A minibinder against a bacterial heme-binding protein

The starting design is a helical minibinder of 88 residues that lays its second and third helices, and the loop after them, against a bacterial heme-binding protein. All structures and binding outcomes described here are computed predictions, with no assay behind them.

Target sequence: MPVTLQAARRMIEAAKAKADTLGVPMVVAVVDAGGNLAALDRQDDALLVSIDLARDKAYSAVAVKADTATIGSLSQPGAELFGLGRACGGRIVTFGGGLPIVENGRVVGGIGVSGGSVAQDTACAEAGLAAY

Starting design: GKAEEAKRKIRELRDKYGEQPGALEYYADKILRDLDEGLEEEEVKDFIYILEQQISALENSESDDPELVEEMKEDFEEVIEELEELLQ

Here is the predicted structure of the unmutated complex.
Amino acid sequence: MPVTLQAARRMIEAAKAKADTLGVPMVVAVVDAGGNLAALDRQDDALLVSIDLARDKAYSAVAVKADTATIGSLSQPGAELFGLGRACGGRIVTFGGGLPIVENGRVVGGIGVSGGSVAQDTACAEAGLAAY
Amino acid sequence: GKAEEAKRKIRELRDKYGEQPGALEYYADKILRDLDEGLEEEEVKDFIYILEQQISALENSESDDPELVEEMKEDFEEVIEELEELLQ
């Protein structure tokens, strides 16, 4: 089942609601199975760099089929997958806040959140994912 | 001035670590281009944010080279402090 715009918007609203409870303005992005942007919202005053980061976190989760925290832990110098951060034109994000959307054991899309700490970004992404 | 000093700090970090860390080279290059076009303090804050995210990744690293990981973390923290002083 492809990720629809309706599902993407539902996930984004849940992530934004979580961001509101944390008091941190976020950018939230959802991509489809090809890594193509389905929807992105920027909360007022969210960091400009978080526009790119949220999109790239969602993309990275699809491209590598793993959360970006896991990508980060495995891709630093001396780690098993070092060098991954230069893949896909340098767009693979190596810190948390991006999660794959999985349906029937398959990655069908990704969600990415940026604006706070890695833990806050991840919490918002998890809230969005739960609304899939 | 402050913009030129910020550019030097960002460039030095990119040159030292740009081949290895995740997206550091990509975002440093993007921010340095914006700095050349007449910088706002927001671009420096954006780079500080990137470094903070990367420090978190280093702290959770499964690296076989913990001395390099610690050196990178210390260098990123130092640059964050220097950039924050420039913004004051």

From the binder's third helix, Tyr49 lies among target Leu47, Leu53, Gly115 and Gly116, and hydrogen bonds to target Ser114, Asp121 and the backbone of those glycines. From the second helix, Glu25 and Lys30 form salt bridges with target Arg86 and Asp52, respectively, while Tyr27 hydrogen bonds to target Asp56. The binder's loop follows the target from Ser73 to Gly78. Each trial makes several swaps in the working design, the best one so far.

Trial 1 makes Y49A/N60S/E62N, and predicted binding is much weaker. No reliable bound arrangement emerges. Alanine lacks both the ring and the hydroxyl of binder Tyr49, a plausible cause, though the swaps at positions 60 and 62, near target Ser73, may contribute.

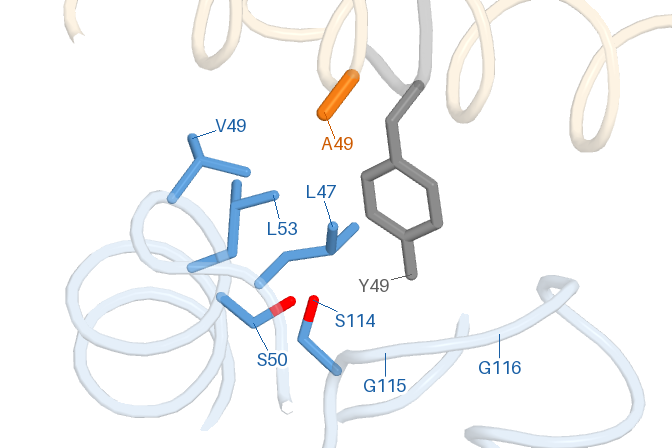
Y49A, with the old side chain gray, the new one orange, and target residues, including Leu47, Leu53 and Ser114, blue. Only one of the repeated predictions is pictured each time, with dashes for its possible hydrogen bonds; some don't hold up in repeat predictions, and the text doesn't count them.

Trial 2 introduces A23N/Q53N. Predicted binding is improved, and both swaps are kept. On the second helix, Ala23 only grazes the target, whereas Asn23 hydrogen bonds to the backbone of target Gly90, using an amide well suited to an exposed loop. On the third helix, the shorter Asn53 retains glutamine's contacts with target Phe95 and Val118. Binder Pro21 also gains contacts while Tyr27 loses some, and neither swap can be credited alone.

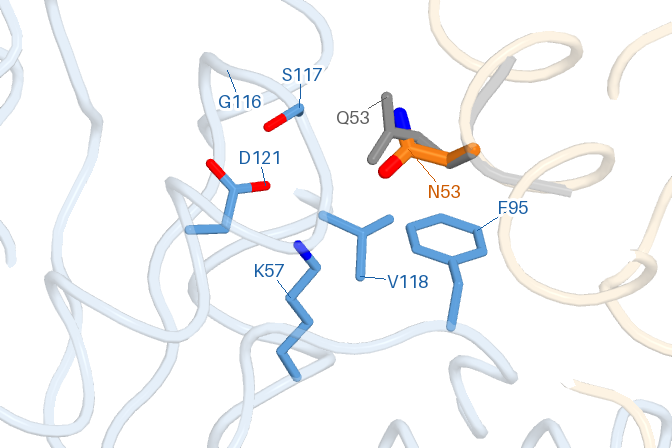
Q53N beside target Phe95, Val118 and Asp121.

With P21F/Y26L/D46Q/M72I, trial 3 gives a better predicted binder, which becomes the working design. On the third helix, Gln46 keeps aspartate's backbone hydrogen bond to target Val49 and adds contact with target Leu48. Binder Tyr27 now rests against target Val49, Asp52 and Leu53, so a closer fit along this largely nonpolar stretch may explain the gain. Binder Phe21 retains only target Pro77 among proline's partners, Ile72 meets that same residue as methionine does, and Leu26 just reaches target Gly90.

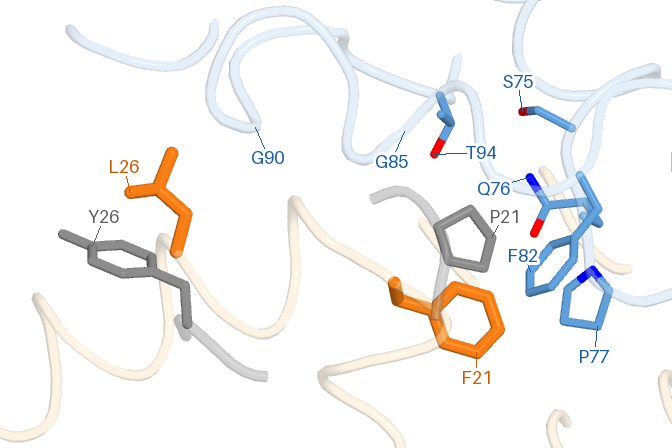
P21F and Y26L with target Pro77, Phe82 and Gly90.

Trial 4, K30Q/Q46R/N53Q, is strongly disfavored by the calculation. Neutral Gln30 gives up the salt bridge to target Asp52, Arg46 loses target Leu48 and the hydrogen bond to target Val49, and binder Tyr27 loses packing. Gln53 has the same partners as asparagine, so the contacts do not reveal its part.

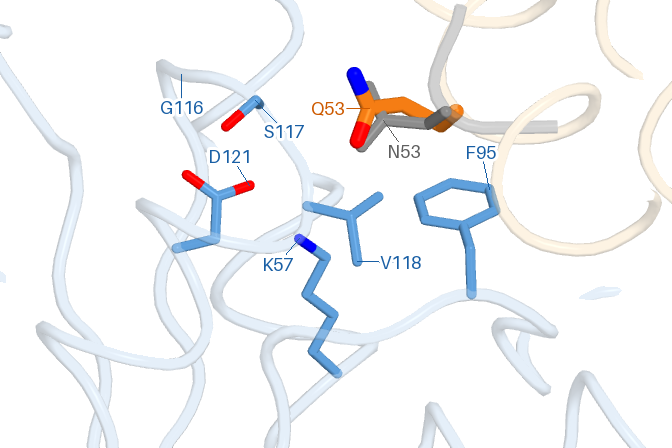
N53Q beside target Phe95 and Val118.

In trial 5, F21L/I50Q/S61N sharply reduces predicted binding, leaving no dependable model of the complex. Binder Ile50 normally covers target Val49 and Leu53, where a polar amide is probably a poor substitute. The binder's loop swaps, at position 21 by target Pro77 and position 61 by target Gln76, could also matter.

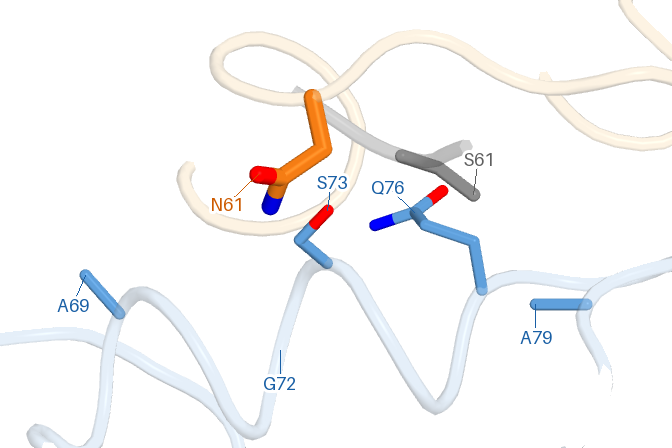
S61N near target Ser73 and Gln76.

Trial 6 combines Q46R/N53Q/S61A and yields a much poorer predicted binder. All three positions keep their packing partners, but Arg46 lacks the backbone hydrogen bond to target Val49, and binder Tyr27 leaves target Asp52. Q46R and N53Q also appear together in trial 4, which casts suspicion on that pair without separating its members.

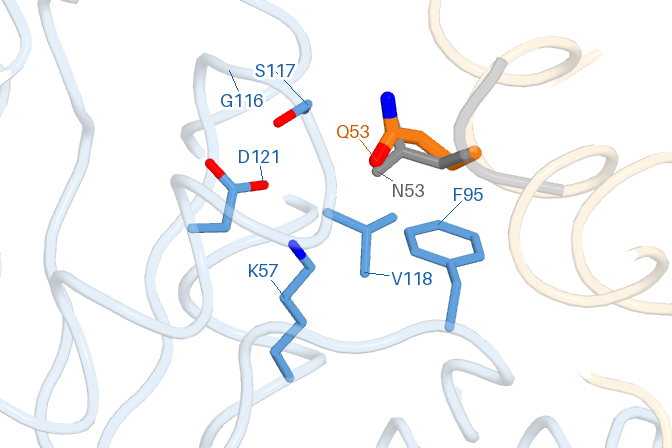
N53Q among target Lys57, Phe95 and Val118.

Trial 7 tests Q20E/F21G/Q54I, and predicted binding is far weaker. At the end of the binder's first helix, Gln20 and Phe21 together cover target Pro77 and Phe82; glutamate and glycine merely brush target Arg86. On the third helix, Ile54 trades a hydrogen bond to target Gln76 for contact with target Phe95. Uncovering nonpolar rings and losing a polar link are both plausible costs.

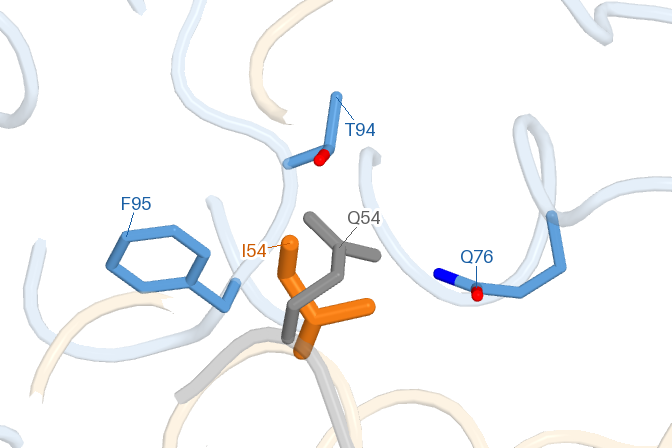
Q54I with target Gln76, Thr94 and Phe95.

For E42S/N53S/D64Q in trial 8, predicted binding is greatly reduced. The binder cannot be placed with confidence, so the cause is uncertain. Serine may be too small to replace binder Asn53 against target Phe95 and Val118. In the working design, Glu42 hardly meets the target, and Asp64 bonds to target Gly78 through backbone atoms.

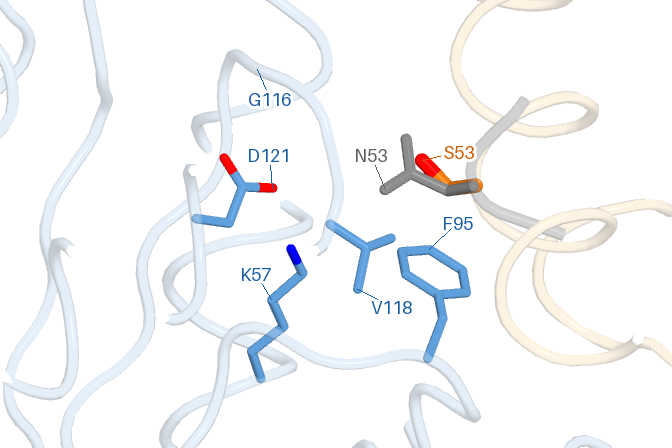
N53S beside target Phe95 and Val118.

Trial 9 makes L39S/L68V/V79I, which the calculation favors, and all three swaps carry forward. Binder positions 39 and 79 have no lasting target contact before or after. On the fourth helix, the smaller Val68 draws back from target Pro77, while binder Asp65 gains contact with target Gly78. These small shifts do not clearly explain the improvement.

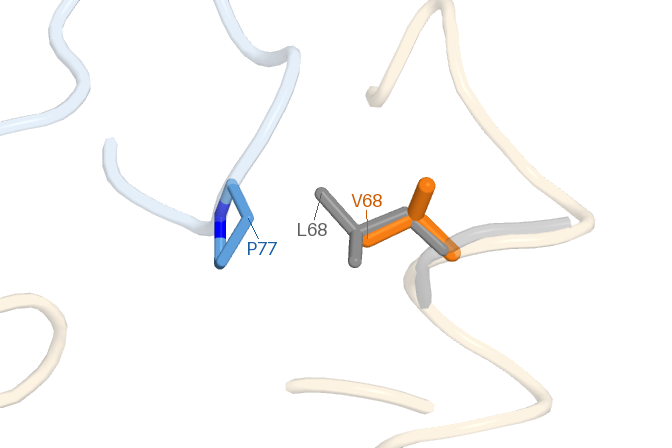
L68V next to target Pro77.

Trial 10, Q46K/Y49I, produces a far poorer predicted binder, with no trustworthy bound structure. Isoleucine is hydrophobic but cannot reproduce the flat ring of binder Tyr49 or its hydrogen bonds to target Ser114 and Asp121. This suggests that nonpolar bulk alone is insufficient, although the new charge at binder position 46 may share responsibility.

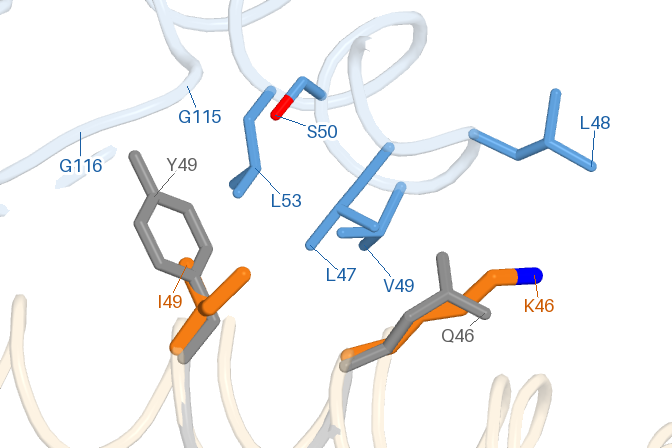
Y49I and Q46K with target Leu47, Leu48, Val49 and Leu53.

Trial 11 brings in Y27F/S61M/S63L/I72A, and predicted binding falls steeply. Without a hydroxyl, binder Phe27 loses the hydrogen bond to target Asp56 and retains only target Leu53. Leu63 gives up serine's hydrogen bond to the backbone of target Pro77, and Ala72 no longer reaches that proline. Met61 still meets target Gln76. The penalty may be the sum of these scattered losses.

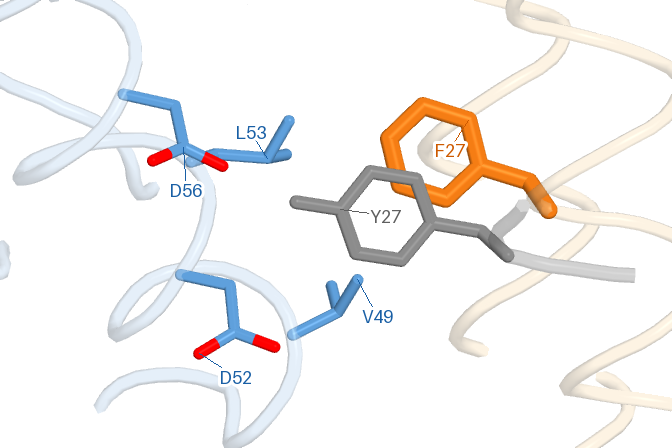
Y27F facing target Val49, Asp52, Leu53 and Asp56.

In trial 12, Q20Y/T56S is not the pairing; the swaps are Q20Y/S56T, predicted binding is stronger, and both enter the working design. Their partners stay the same: target Phe82 for binder position 20, and target Val118 for position 56 on the third helix. An aromatic ring against phenylalanine and an extra methyl group against valine plausibly make the existing contacts snugger.

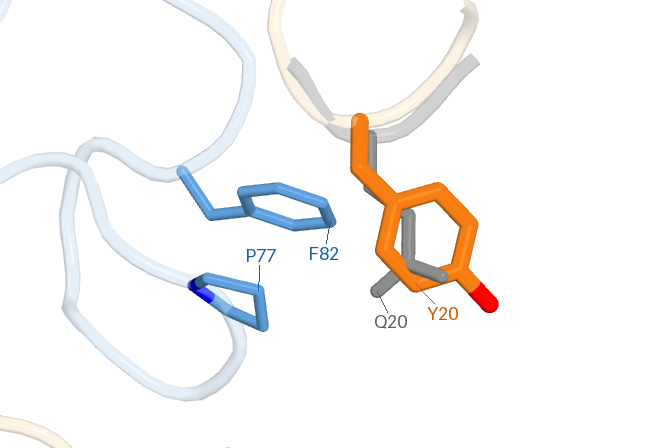
Q20Y with target Pro77 and Phe82.

Trial 13 applies T56S/E62N, and predicted binding is weaker. Binder Ser56 still touches target Val118, and Asn62 preserves the backbone hydrogen bond with target Ser73, though binder Lys45 loses target Leu47. The result fits a useful role for threonine's methyl group without isolating it.

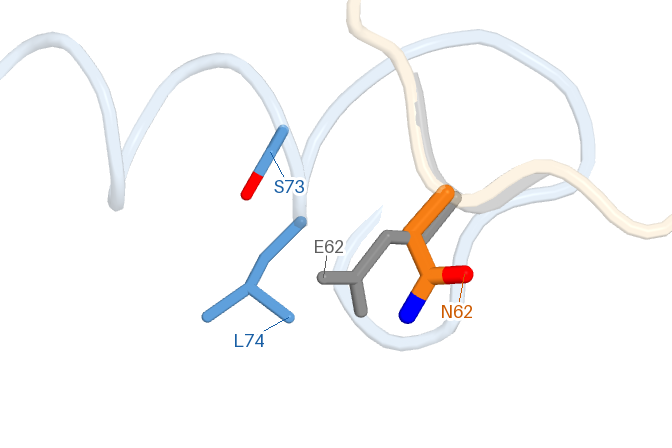
E62N beside target Ser73 and Leu74.

Trial 14 pairs K30L/N53F and is heavily disfavored by the calculation. Binder Phe53 reaches beyond asparagine's partners to target Lys57, Gly116, Ser117 and Asp121, while Leu30 forfeits the salt bridge to target Asp52. Wider contact need not help: the ring may crowd charged and polar groups, or the lost bridge may outweigh any gain.

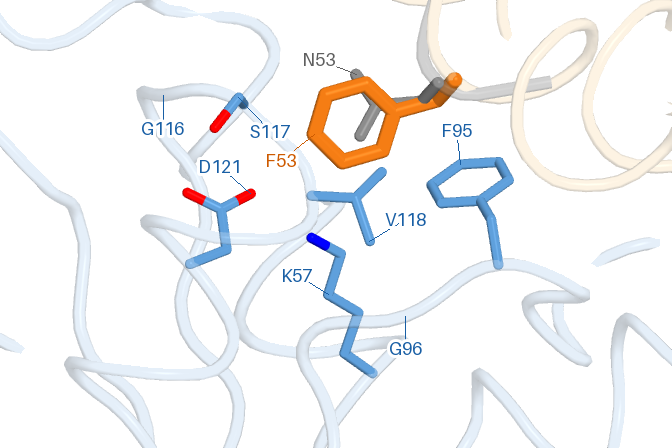
N53F among target Lys57, Phe95, Val118 and Asp121.

With D65S/I72L in trial 15, predicted binding is much reduced. Locally little changes, since binder Ser65 is marginal and Leu72 still meets target Pro77. Farther away, binder Asn23 loses hydrogen bonds to the backbone of target Gly90 and Thr94, along with contact to target Phe95. The swaps may therefore alter how the whole binder sits.

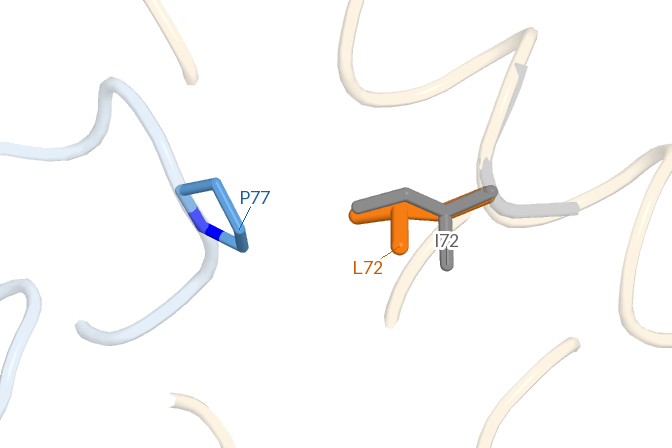
I72L next to target Pro77.

Trial 16 makes G22E/N23T/K45N/Y49S, giving a poorer predicted binder. Binder Ser49 loses tyrosine's hydrogen bonds and most of its packing, Thr23 keeps target Phe95 but none of asparagine's hydrogen bonds, and Asn45 leaves target Leu47. A new salt bridge from binder Glu22 to target Arg86 may partly compensate, which could explain why the drop is milder than in the other trials replacing Tyr49.

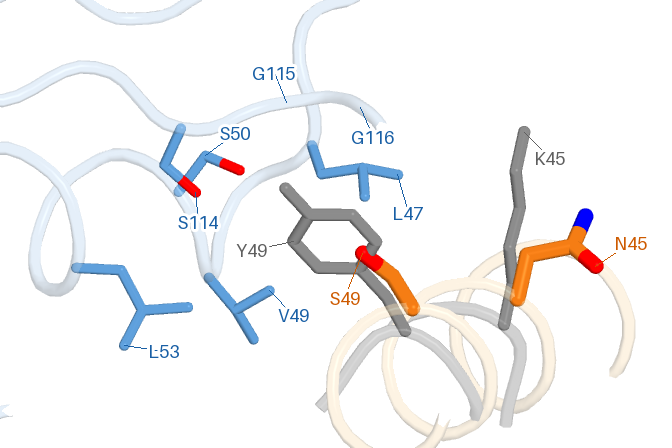
Y49S and K45N with target Leu47, Leu53 and Gly116.

Trial 17 introduces Q46E/Q54I/T56Y/L58Y, and predicted binding is far weaker. Binder Glu46 loses the hydrogen bond to target Val49, Ile54 loses those to target Gln76 and Thr94, and binder Asn23 also lets go of that threonine. The new tyrosines extend to target Ala119 and Pro77, but added surface apparently cannot offset the polar losses.

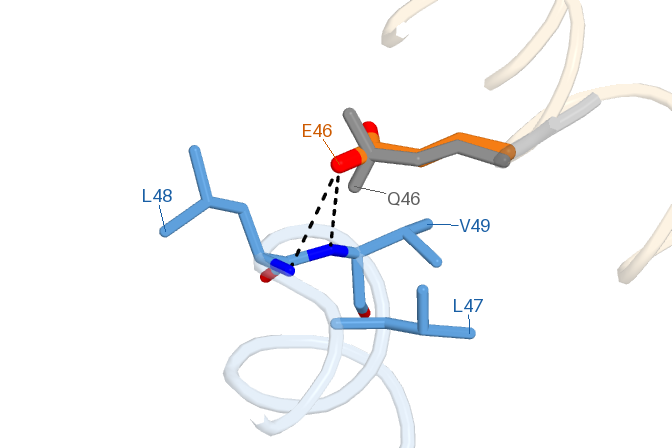
Q46E beside target Leu47, Leu48 and Val49.

The best design overall is the one from trial 12, a far better predicted binder than the start, with a confidently modelled interface. It carries Q20Y/P21F/A23N/Y26L/L39S/D46Q/Q53N/S56T/L68V/M72I/V79I.

Final design: GKAEEAKRKIRELRDKYGEYFGNLELYADKILRDLDEGSEEEEVKQFIYILENQITALENSESDDPEVVEEIKEDFEEIIEELEELLQ

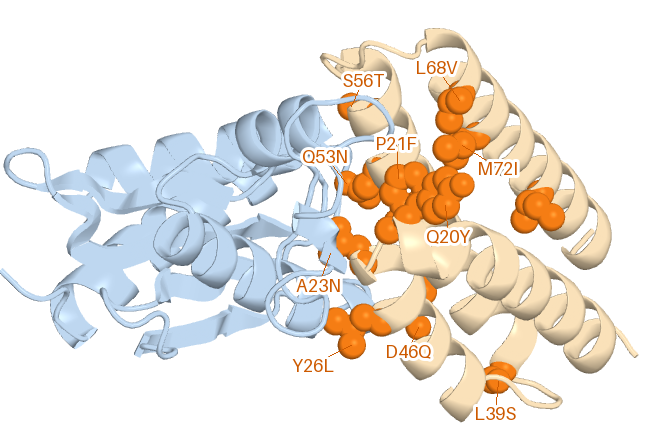
The final complex, with the target pale blue, the binder pale orange, and side chains that differ from the start as orange spheres.

The predictions favor a binder that combines nonpolar packing with well-placed hydrogen bonds, though each preference is inferred from swaps made in groups. At the center, they favor Tyr49, with its ring by target Leu47 and Leu53 and its hydroxyl toward target Ser114 and Asp121. Neutral amides suit the surrounding sites: binder Asn23 for the target loop from Gly90 to Thr94, Gln46 for the backbone of target Leu48 and Val49, Gln54 for target Gln76 and Thr94, and compact Asn53 by target Phe95. Binder Tyr27 and Lys30 answer target Asp56 and Asp52, and Glu25 pairs with target Arg86.

The target's nonpolar patches are best served in these models by binder Tyr20 on target Phe82, Phe21 and Ile72 on target Pro77, Ile50 on target Val49 and Leu53, and Thr56 on target Val118. The predictions disfavor designs that remove the binder's Tyr49 or Lys30, put a charge at position 46, resize position 53, or exchange hydrogen-bonding side chains at 27, 54 and 63 for purely hydrophobic ones.